# Fitting a nanobody to GEP4

How can one binder satisfy aromatic rings, prolines, charged side chains and exposed backbone all at once? That is the problem posed by this site on the mitochondrial phosphatidylglycerophosphatase GEP4 from Vitis. Every structure and verdict here comes from computation, not measurement.

Target: MWWADLKAALGQRFNFEGIICSAVVLAKDRHLALPHVAVPDIRYIDWAELHRRGFKGVVFDKDNTLTKPYSLTLWEPIGSSLQQCKSVFGHDIGVFSNSAGLYEYDPDGSKARVLEGAIGIEVIRHRVKKPAGTAEEIEKHFGCASSLLIMVGDRPFTDIVFGNRNGFLTILTEPLSLAEEPFLVKQVRKLEAFVVNRCYKRGLKPTNHSLLPDAQECVKNPPPL

Starting nanobody, our initial lead: QVQLVETGGGLVQPGGSLRLSCTASGFTFGKHWMNWVRQAPGKGLEWLSRISTRDFFMKYADSVKGRFTISRDNAKNTLYLQMNSLQPDDTAVYFCARERLSEDSDEPTLDSWGQGTQVTVSS

In silico complex, binder last:
Amino acid sequence: MWWADLKAALGQRFNFEGIICSAVVLAKDRHLALPHVAVPDIRYIDWAELHRRGFKGVVFDKDNTLTKPYSLTLWEPIGSSLQQCKSVFGHDIGVFSNSAGLYEYDPDGSKARVLEGAIGIEVIRHRVKKPAGTAEEIEKHFGCASSLLIMVGDRPFTDIVFGNRNGFLTILTEPLSLAEEPFLVKQVRKLEAFVVNRCYKRGLKPTNHSLLPDAQECVKNPPPL
Amino acid sequence: QVQLVETGGGLVQPGGSLRLSCTASGFTFGKHWMNWVRQAPGKGLEWLSRISTRDFFMKYADSVKGRFTISRDNAKNTLYLQMNSLQPDDTAVYFCARERLSEDSDEPTLDSWGQGTQVTVSS
């Protein structure tokens, strides 16, 4: 009996600490959850225009950005866009994931190697759990400042906050599938959407990126009529 | 079956305002970027404005920037175009259109259109 109460208290303590940490981060600089660009998926991105603007590389999140959750296969419809990205940026493309390549959850790099074989993009090995930390390991991997890099992901509180804190151009995508996500992850997505919508309703804007003052210029236009 | 229905057109004096509505059905409205396009008498199609899925990002043709405002209400499956400072050369049929990427293309297209609503600006 008493240890069931202890388990509930520990669960509540973890939830409180996570909520408090998120609230502190967002209370200080809530505009950090606002992307420079939002698109349905990476097929809307004009990779050649980004390269012409001076960007040197692209960093992708994996889950719900390149693959469905828990999948090791590329989401097939984005294949040609990813190939276009590779043709433009060469080997200066990487995955930065809170799972594959993160020492805490992939200490021998086996998840990273499987993913690299499946999608043909290098997985960055690192110790940083987004949104925390710096871009030092990413900058070392690419050999340039993160202000010349693009962060692409589906999560405002992790991918977008990390990217904005570290000077990336941030591109938010819609999740590829919600069906495989746990209930708690879906609740975090509702909170992310609520916070981002509140920021926009209050008139907050993302900071401008010096290389792309009009961020819509990297989004593909509809065909000429 | 995808369906888009424009309403709110009509006759208005120069300098006036109109608000167009486009009601969507037959698809998940909130997952698609939406567009306004017009066709003046004897002219080709002119793209006017585009809005992202969450009302975050809007783009406007230079001819309407500052006068027209695109918005959407995903709960009502409705797209809007607020048109202010209307002039006679704004006279046209106004269409809403769904934007989509087909699986065999990396270029978005306007794949579904409404029948349009007439806007006439004259004294």

Numbering is sequential along each chain. Mutations are always in the binder, and the residues it touches are the target's.

## Design 1

Problem: Binder T53 hydrogen-bonds to target E174, R100 grazes Y44, and E107 grazes K220 and N221. How do T53R, R100T and E107R affect binding?

Solution: Predicted binding is about unaltered, so the lead stands. R53 rests on P40, while R107 meets P223 and hydrogen-bonds to N221's backbone. Gains and losses may cancel.

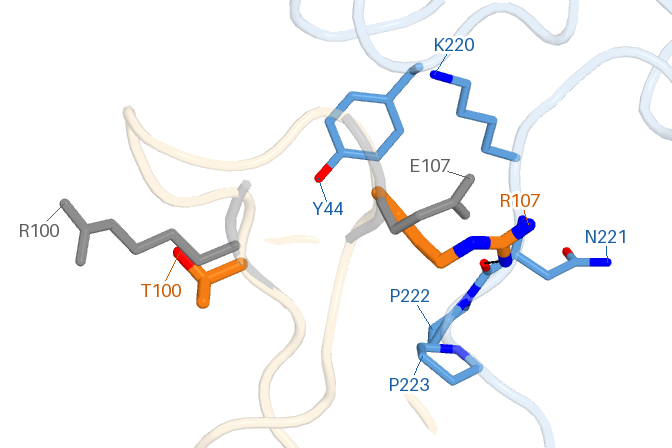
E107R and R100T near target Y44 and K220–P223, with old side chains gray, new ones orange and target residues blue. These views use one predicted model apiece and draw its polar contacts as dashes; the text counts only contacts that most of the models share.

## Design 2

Problem: Binder T53 bonds to target E174, F56 touches Y200, and L101 touches R43 and Y44. Do T53R, F56I and L101F hold the target more firmly?

Solution: No, far less firmly in the prediction. No reliable pose emerges to explain why.

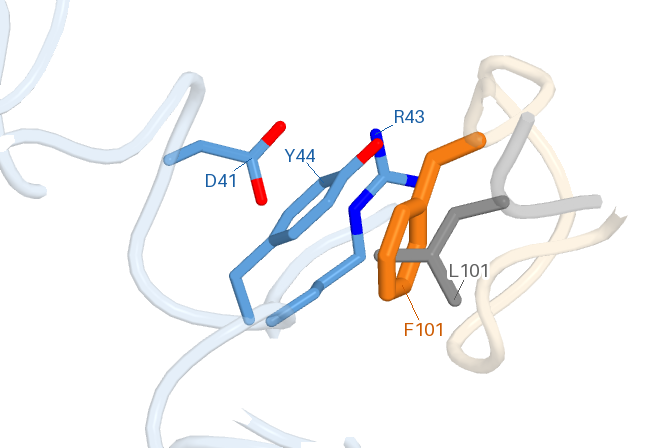
L101F beside target D41, R43 and Y44.

## Design 3

Problem: Now leave F56 against target Y200. Are T53R and L101F alone an improvement or a regression?

Solution: A predicted regression, again with an uncertain pose. The milder loss suggests that F56I hurts alongside these two.

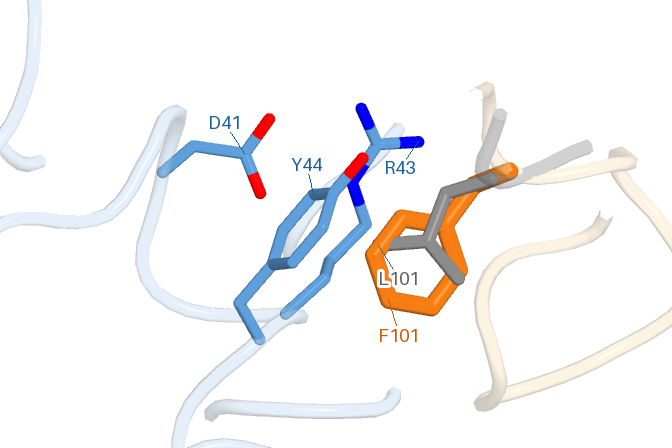
L101F with target D41, R43 and Y44.

## Design 4

Problem: Binder P108 lies against target Y44 and K220, T53 bonds to E174, and F56 touches Y200. How would you characterise T53S, F56I and P108S?

Solution: Unfavourable: predicted binding suffers greatly. The pose is unresolved, though losing proline may loosen CDR3.

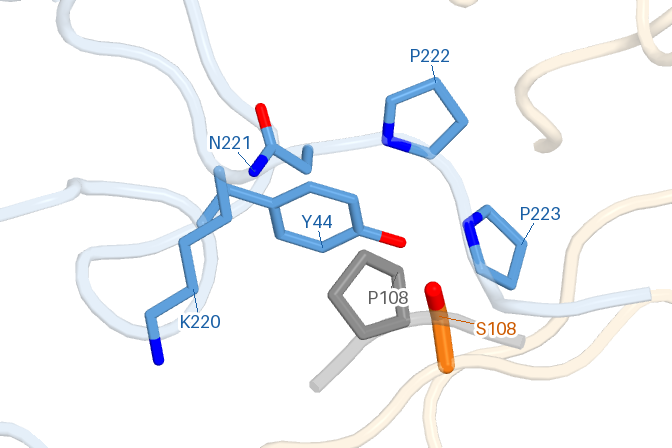
P108S near target Y44 and K220–P223.

## Design 5

Problem: Binder D106 hydrogen-bonds to target S80, S81 and K220, and P108 touches Y44 and K220. Do D106Q and P108V tighten the grip?

Solution: No, the modelled grip weakens. Without a dependable pose, neither mutation can be singled out.

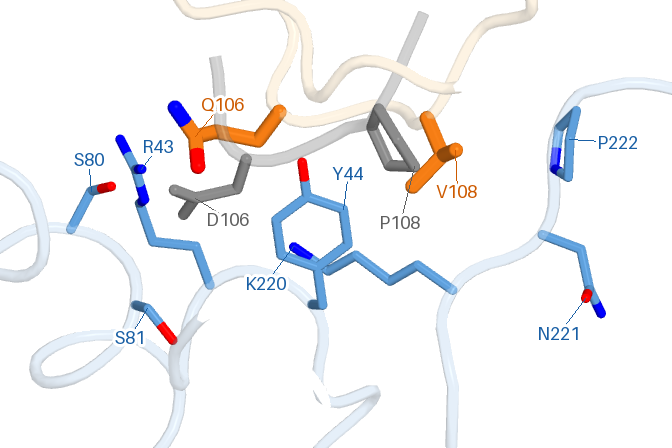
P108V and D106Q near target Y44, S80, S81 and K220.

## Design 6

Problem: Binder F56 touches target Y200, E99 hydrogen-bonds to Y44, and E107 brushes K220 and N221. Are F56I, E99L and E107R an improvement or a regression?

Solution: A large predicted improvement, making this the current lead. The pose shifts: I56 meets A193 and V196, L99 meets Y44 and P222, and binder W33 gains a hydrogen bond to E174. R107 only skims the target. Leucine may suit those two rings better than charged glutamate does, but no design isolates it.

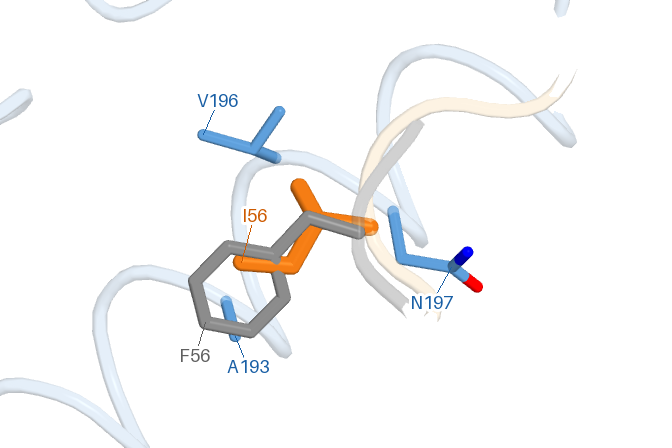
F56I near target A193, V196 and N197, with the old binder laid onto the new pose.

## Design 7

Problem: Binder R100 grazes target Y44, while L101 rests on R43 and Y44. What is the effect of R100T and L101F?

Solution: Favourable: predicted binding improves, and both carry forward. F101 keeps leucine's contacts, T100's backbone hydrogen-bonds to Y44, and binder D106 gains a bond to Q84. Both mutations appear earlier without benefit, so their value probably depends on the surrounding sequence and pose.

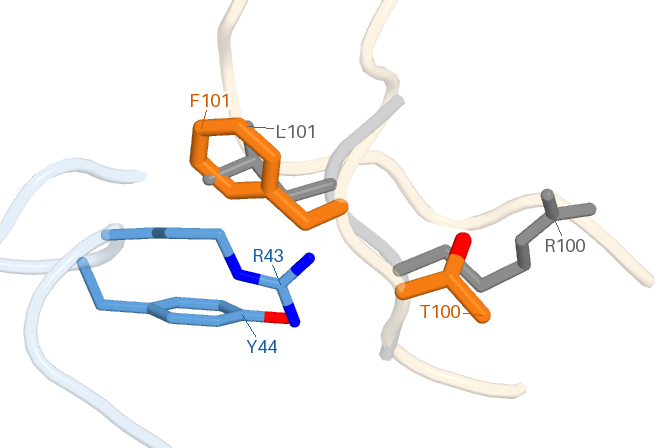
L101F and R100T beside target R43 and Y44.

## Design 8

Problem: Binder T53 hydrogen-bonds to target E174, R54 brushes A193, and D55 brushes N197. Do T53R, R54A and D55G leave the target more firmly bound?

Solution: Yes, by prediction, and this becomes the current lead. R53 keeps a backbone bond to E174 and adds one to P175's backbone, while A54 and G55 make no lasting contact. Arginine's reach may help, or its smaller neighbours may let the loop settle.

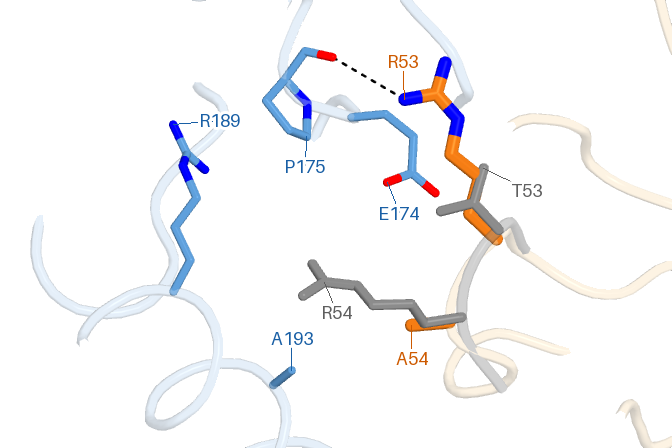
T53R and R54A near target E174, P175, R189 and A193.

## Design 9

Problem: Binder R50 hydrogen-bonds to target Q216 and N221, F57 nestles among P35, A38, L172, V196 and Y200, and R107 touches P223. Are R50E, F57V and R107K an improvement or a regression?

Solution: A large predicted regression. E50 and K107 lose steady contact, and V57 retains only A38. Valine is probably too small for this hydrophobic patch, and glutamate cannot donate arginine's hydrogen bonds.

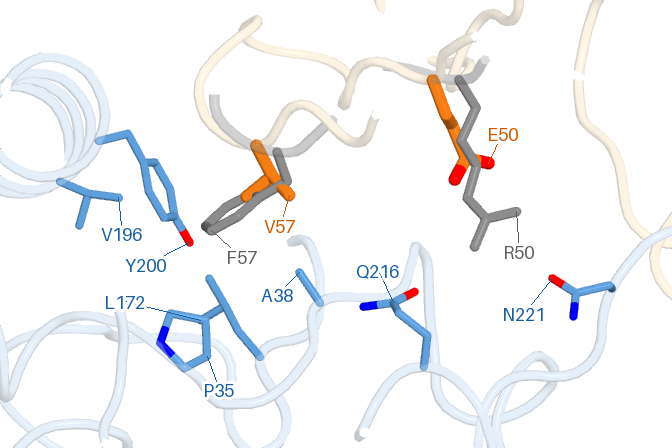
F57V and R50E near target A38, L172, Y200, Q216 and N221.

## Design 10

Problem: Binder F57 covers that patch, E103 grazes target P77, and R107 touches P223. How do F57I, E103S and R107F affect binding?

Solution: Predicted binding suffers badly. I57 reaches only A38 and Y200, S103 loses contact, and F107 moves to K220. Hydrophobicity alone may not replace a broad ring at 57.

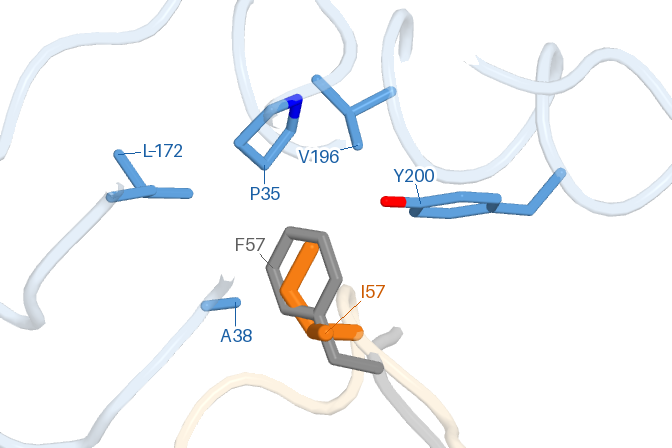
F57I among target P35, A38, L172, V196 and Y200.

## Design 11

Problem: Binder P108 lies against target Y44 and K220–P222, E103 brushes P77, and T109 brushes P222. Do E103D, P108V and T109I give a firmer hold?

Solution: No, the computed hold is far weaker. V108 keeps proline's partners and D103 remains peripheral, but I109 loses contact and binder T100 loses its bond to Y44. Proline's value may lie in shaping the loop.

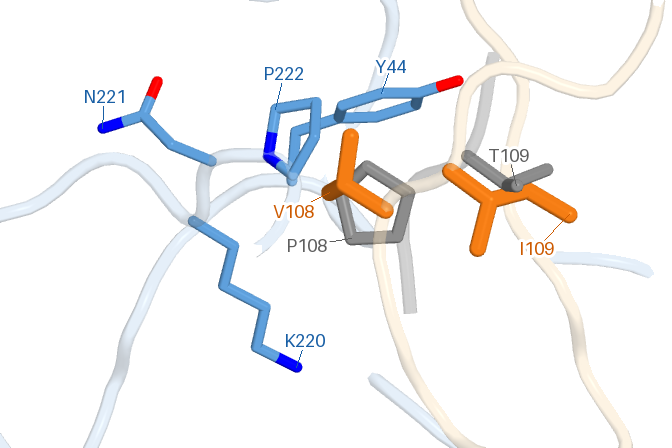
P108V and T109I near target Y44 and K220–P222.

## Design 12

Problem: Binder I56 touches target A193, N197 and Y200, beside F57 on its hydrophobic patch. Are I56M and F57L a step forward or back?

Solution: A long step back in predicted binding. No trustworthy pose results, although losing the ring at 57 is again a plausible cause.

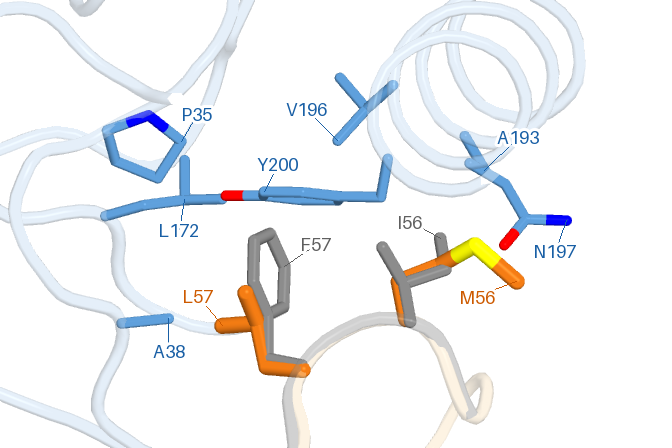
F57L and I56M laid onto the earlier pose, near target A38, L172, A193 and Y200.

## Design 13

Problem: Binder K59 rests on target Q216, and L110 on P222 and L225. How would you characterise K59L and L110Y?

Solution: Neutral: predicted binding is about the same, and the current lead stays. L59 adds V219, while Y110 keeps only P222. Contacts elsewhere also come and go, perhaps an even trade.

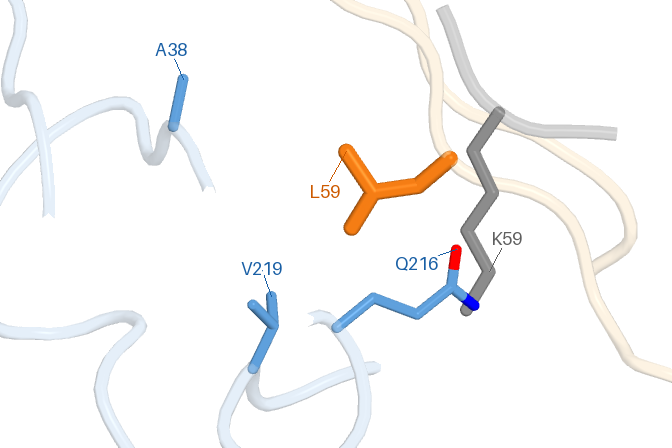
K59L near target A38, Q216 and V219.

## Design 14

Problem: Binder R53 bonds to target E174 and P175, E103 grazes P77, and P108 touches Y44 and K220–P222. Do R53A, E103D and P108I strengthen binding?

Solution: No, it is predicted to be far weaker. D103 gains a salt bridge to R43, but A53 disengages, I108 loses N221, and binder W33 loses E174. One new charge pair apparently cannot repay those losses.

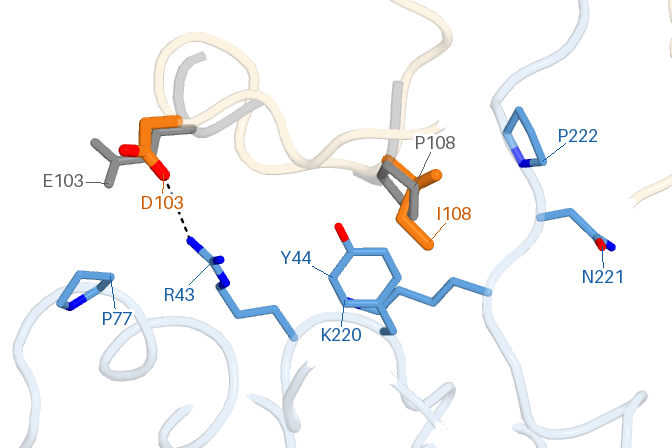
P108I and E103D near target R43, Y44, P77 and K220–P222.

## Design 15

Problem: Binder W33 covers target A38–P40 and bonds to E174, F101 touches R43 and Y44, and P108 touches Y44 and K220–P222. Are W33V, F101W and P108I an improvement or a regression?

Solution: A large predicted regression. In a shifted pose, V33 meets P40 and Y44, W101 leaves Y44, and I108 keeps only Y44 and K220. Shrinking one anchor while enlarging another may spoil the fit.

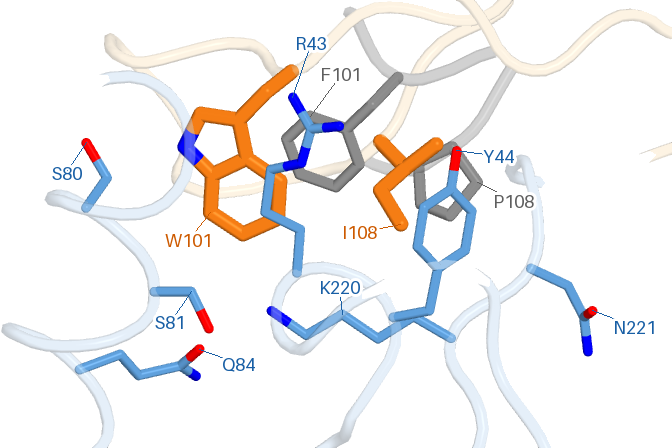
P108I and F101W near target R43, Y44, S80 and K220.

## Design 16

Problem: Binder F101 rests on target R43 and Y44, R107 on P223, and L110 on P222 and L225. What is the effect of F101M, R107T and L110P?

Solution: Unfavourable: modelled binding falls sharply. The pose moves, M101 lands on L176, T107 keeps P223, and P110 loses contact. Binder R50 also loses its hydrogen bonds. The added proline may distort CDR3, though the missing aromatic ring could matter too.

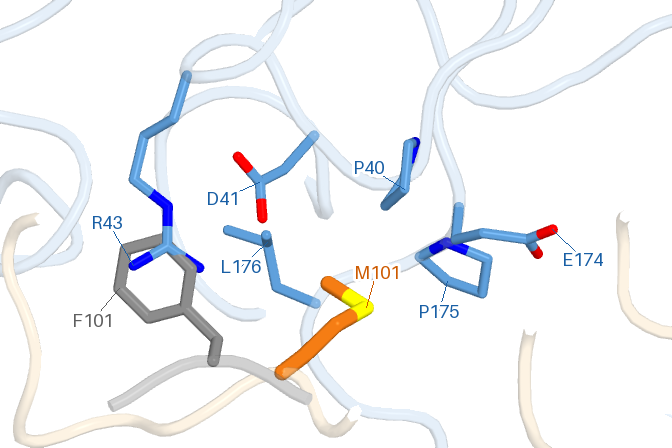
F101M near target R43, E174 and L176, with the old binder laid onto the new pose.

## What the target wants

The best overall is design 8, predicted to bind far better than the start. It carries T53R, R54A, D55G, F56I, E99L, R100T, L101F and E107R.

Final nanobody: QVQLVETGGGLVQPGGSLRLSCTASGFTFGKHWMNWVRQAPGKGLEWLSRISRAGIFMKYADSVKGRFTISRDNAKNTLYLQMNSLQPDDTAVYFCARLTFSEDSDRPTLDSWGQGTQVTVSS

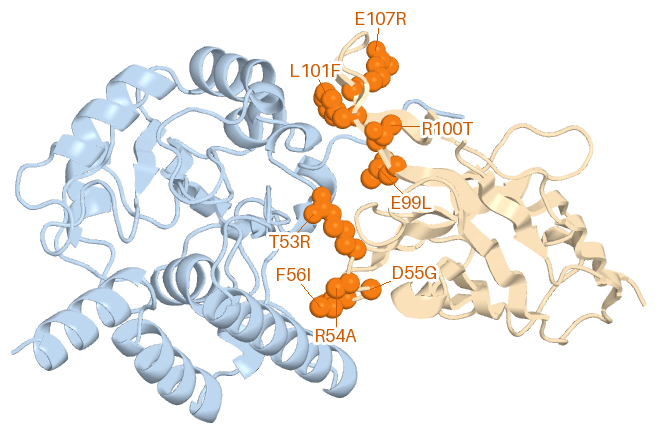
The final complex, with the target pale blue, the binder pale orange and mutated side chains as orange spheres.

The predictions favor aromatic anchors: binder W33 on target A38–P40, F57 on the patch around L172, and F101 on R43 and Y44. Nonpolar side chains complete the fit, with binder I56 against the helix bearing Y200, L99 and P108 against Y44 and P222, and V37, L45 and L110 around target L225.

They also favor polar groups with definite partners: binder R50 bonding to target Q216 and N221, R53 to E174 and P175, and D106 to S80 and Q84, with the backbones of T100 and F101 bonding to Y44.

They disfavor aliphatic replacements for F57 and removal of P108, since every design with either fares worse, though always alongside other mutations. Shrinking W33, reversing the charge at 50 and placing proline at 110 each draw suspicion from a single combined design. Context matters throughout, as T53R, F56I and L101F all appear in both predicted gains and predicted losses.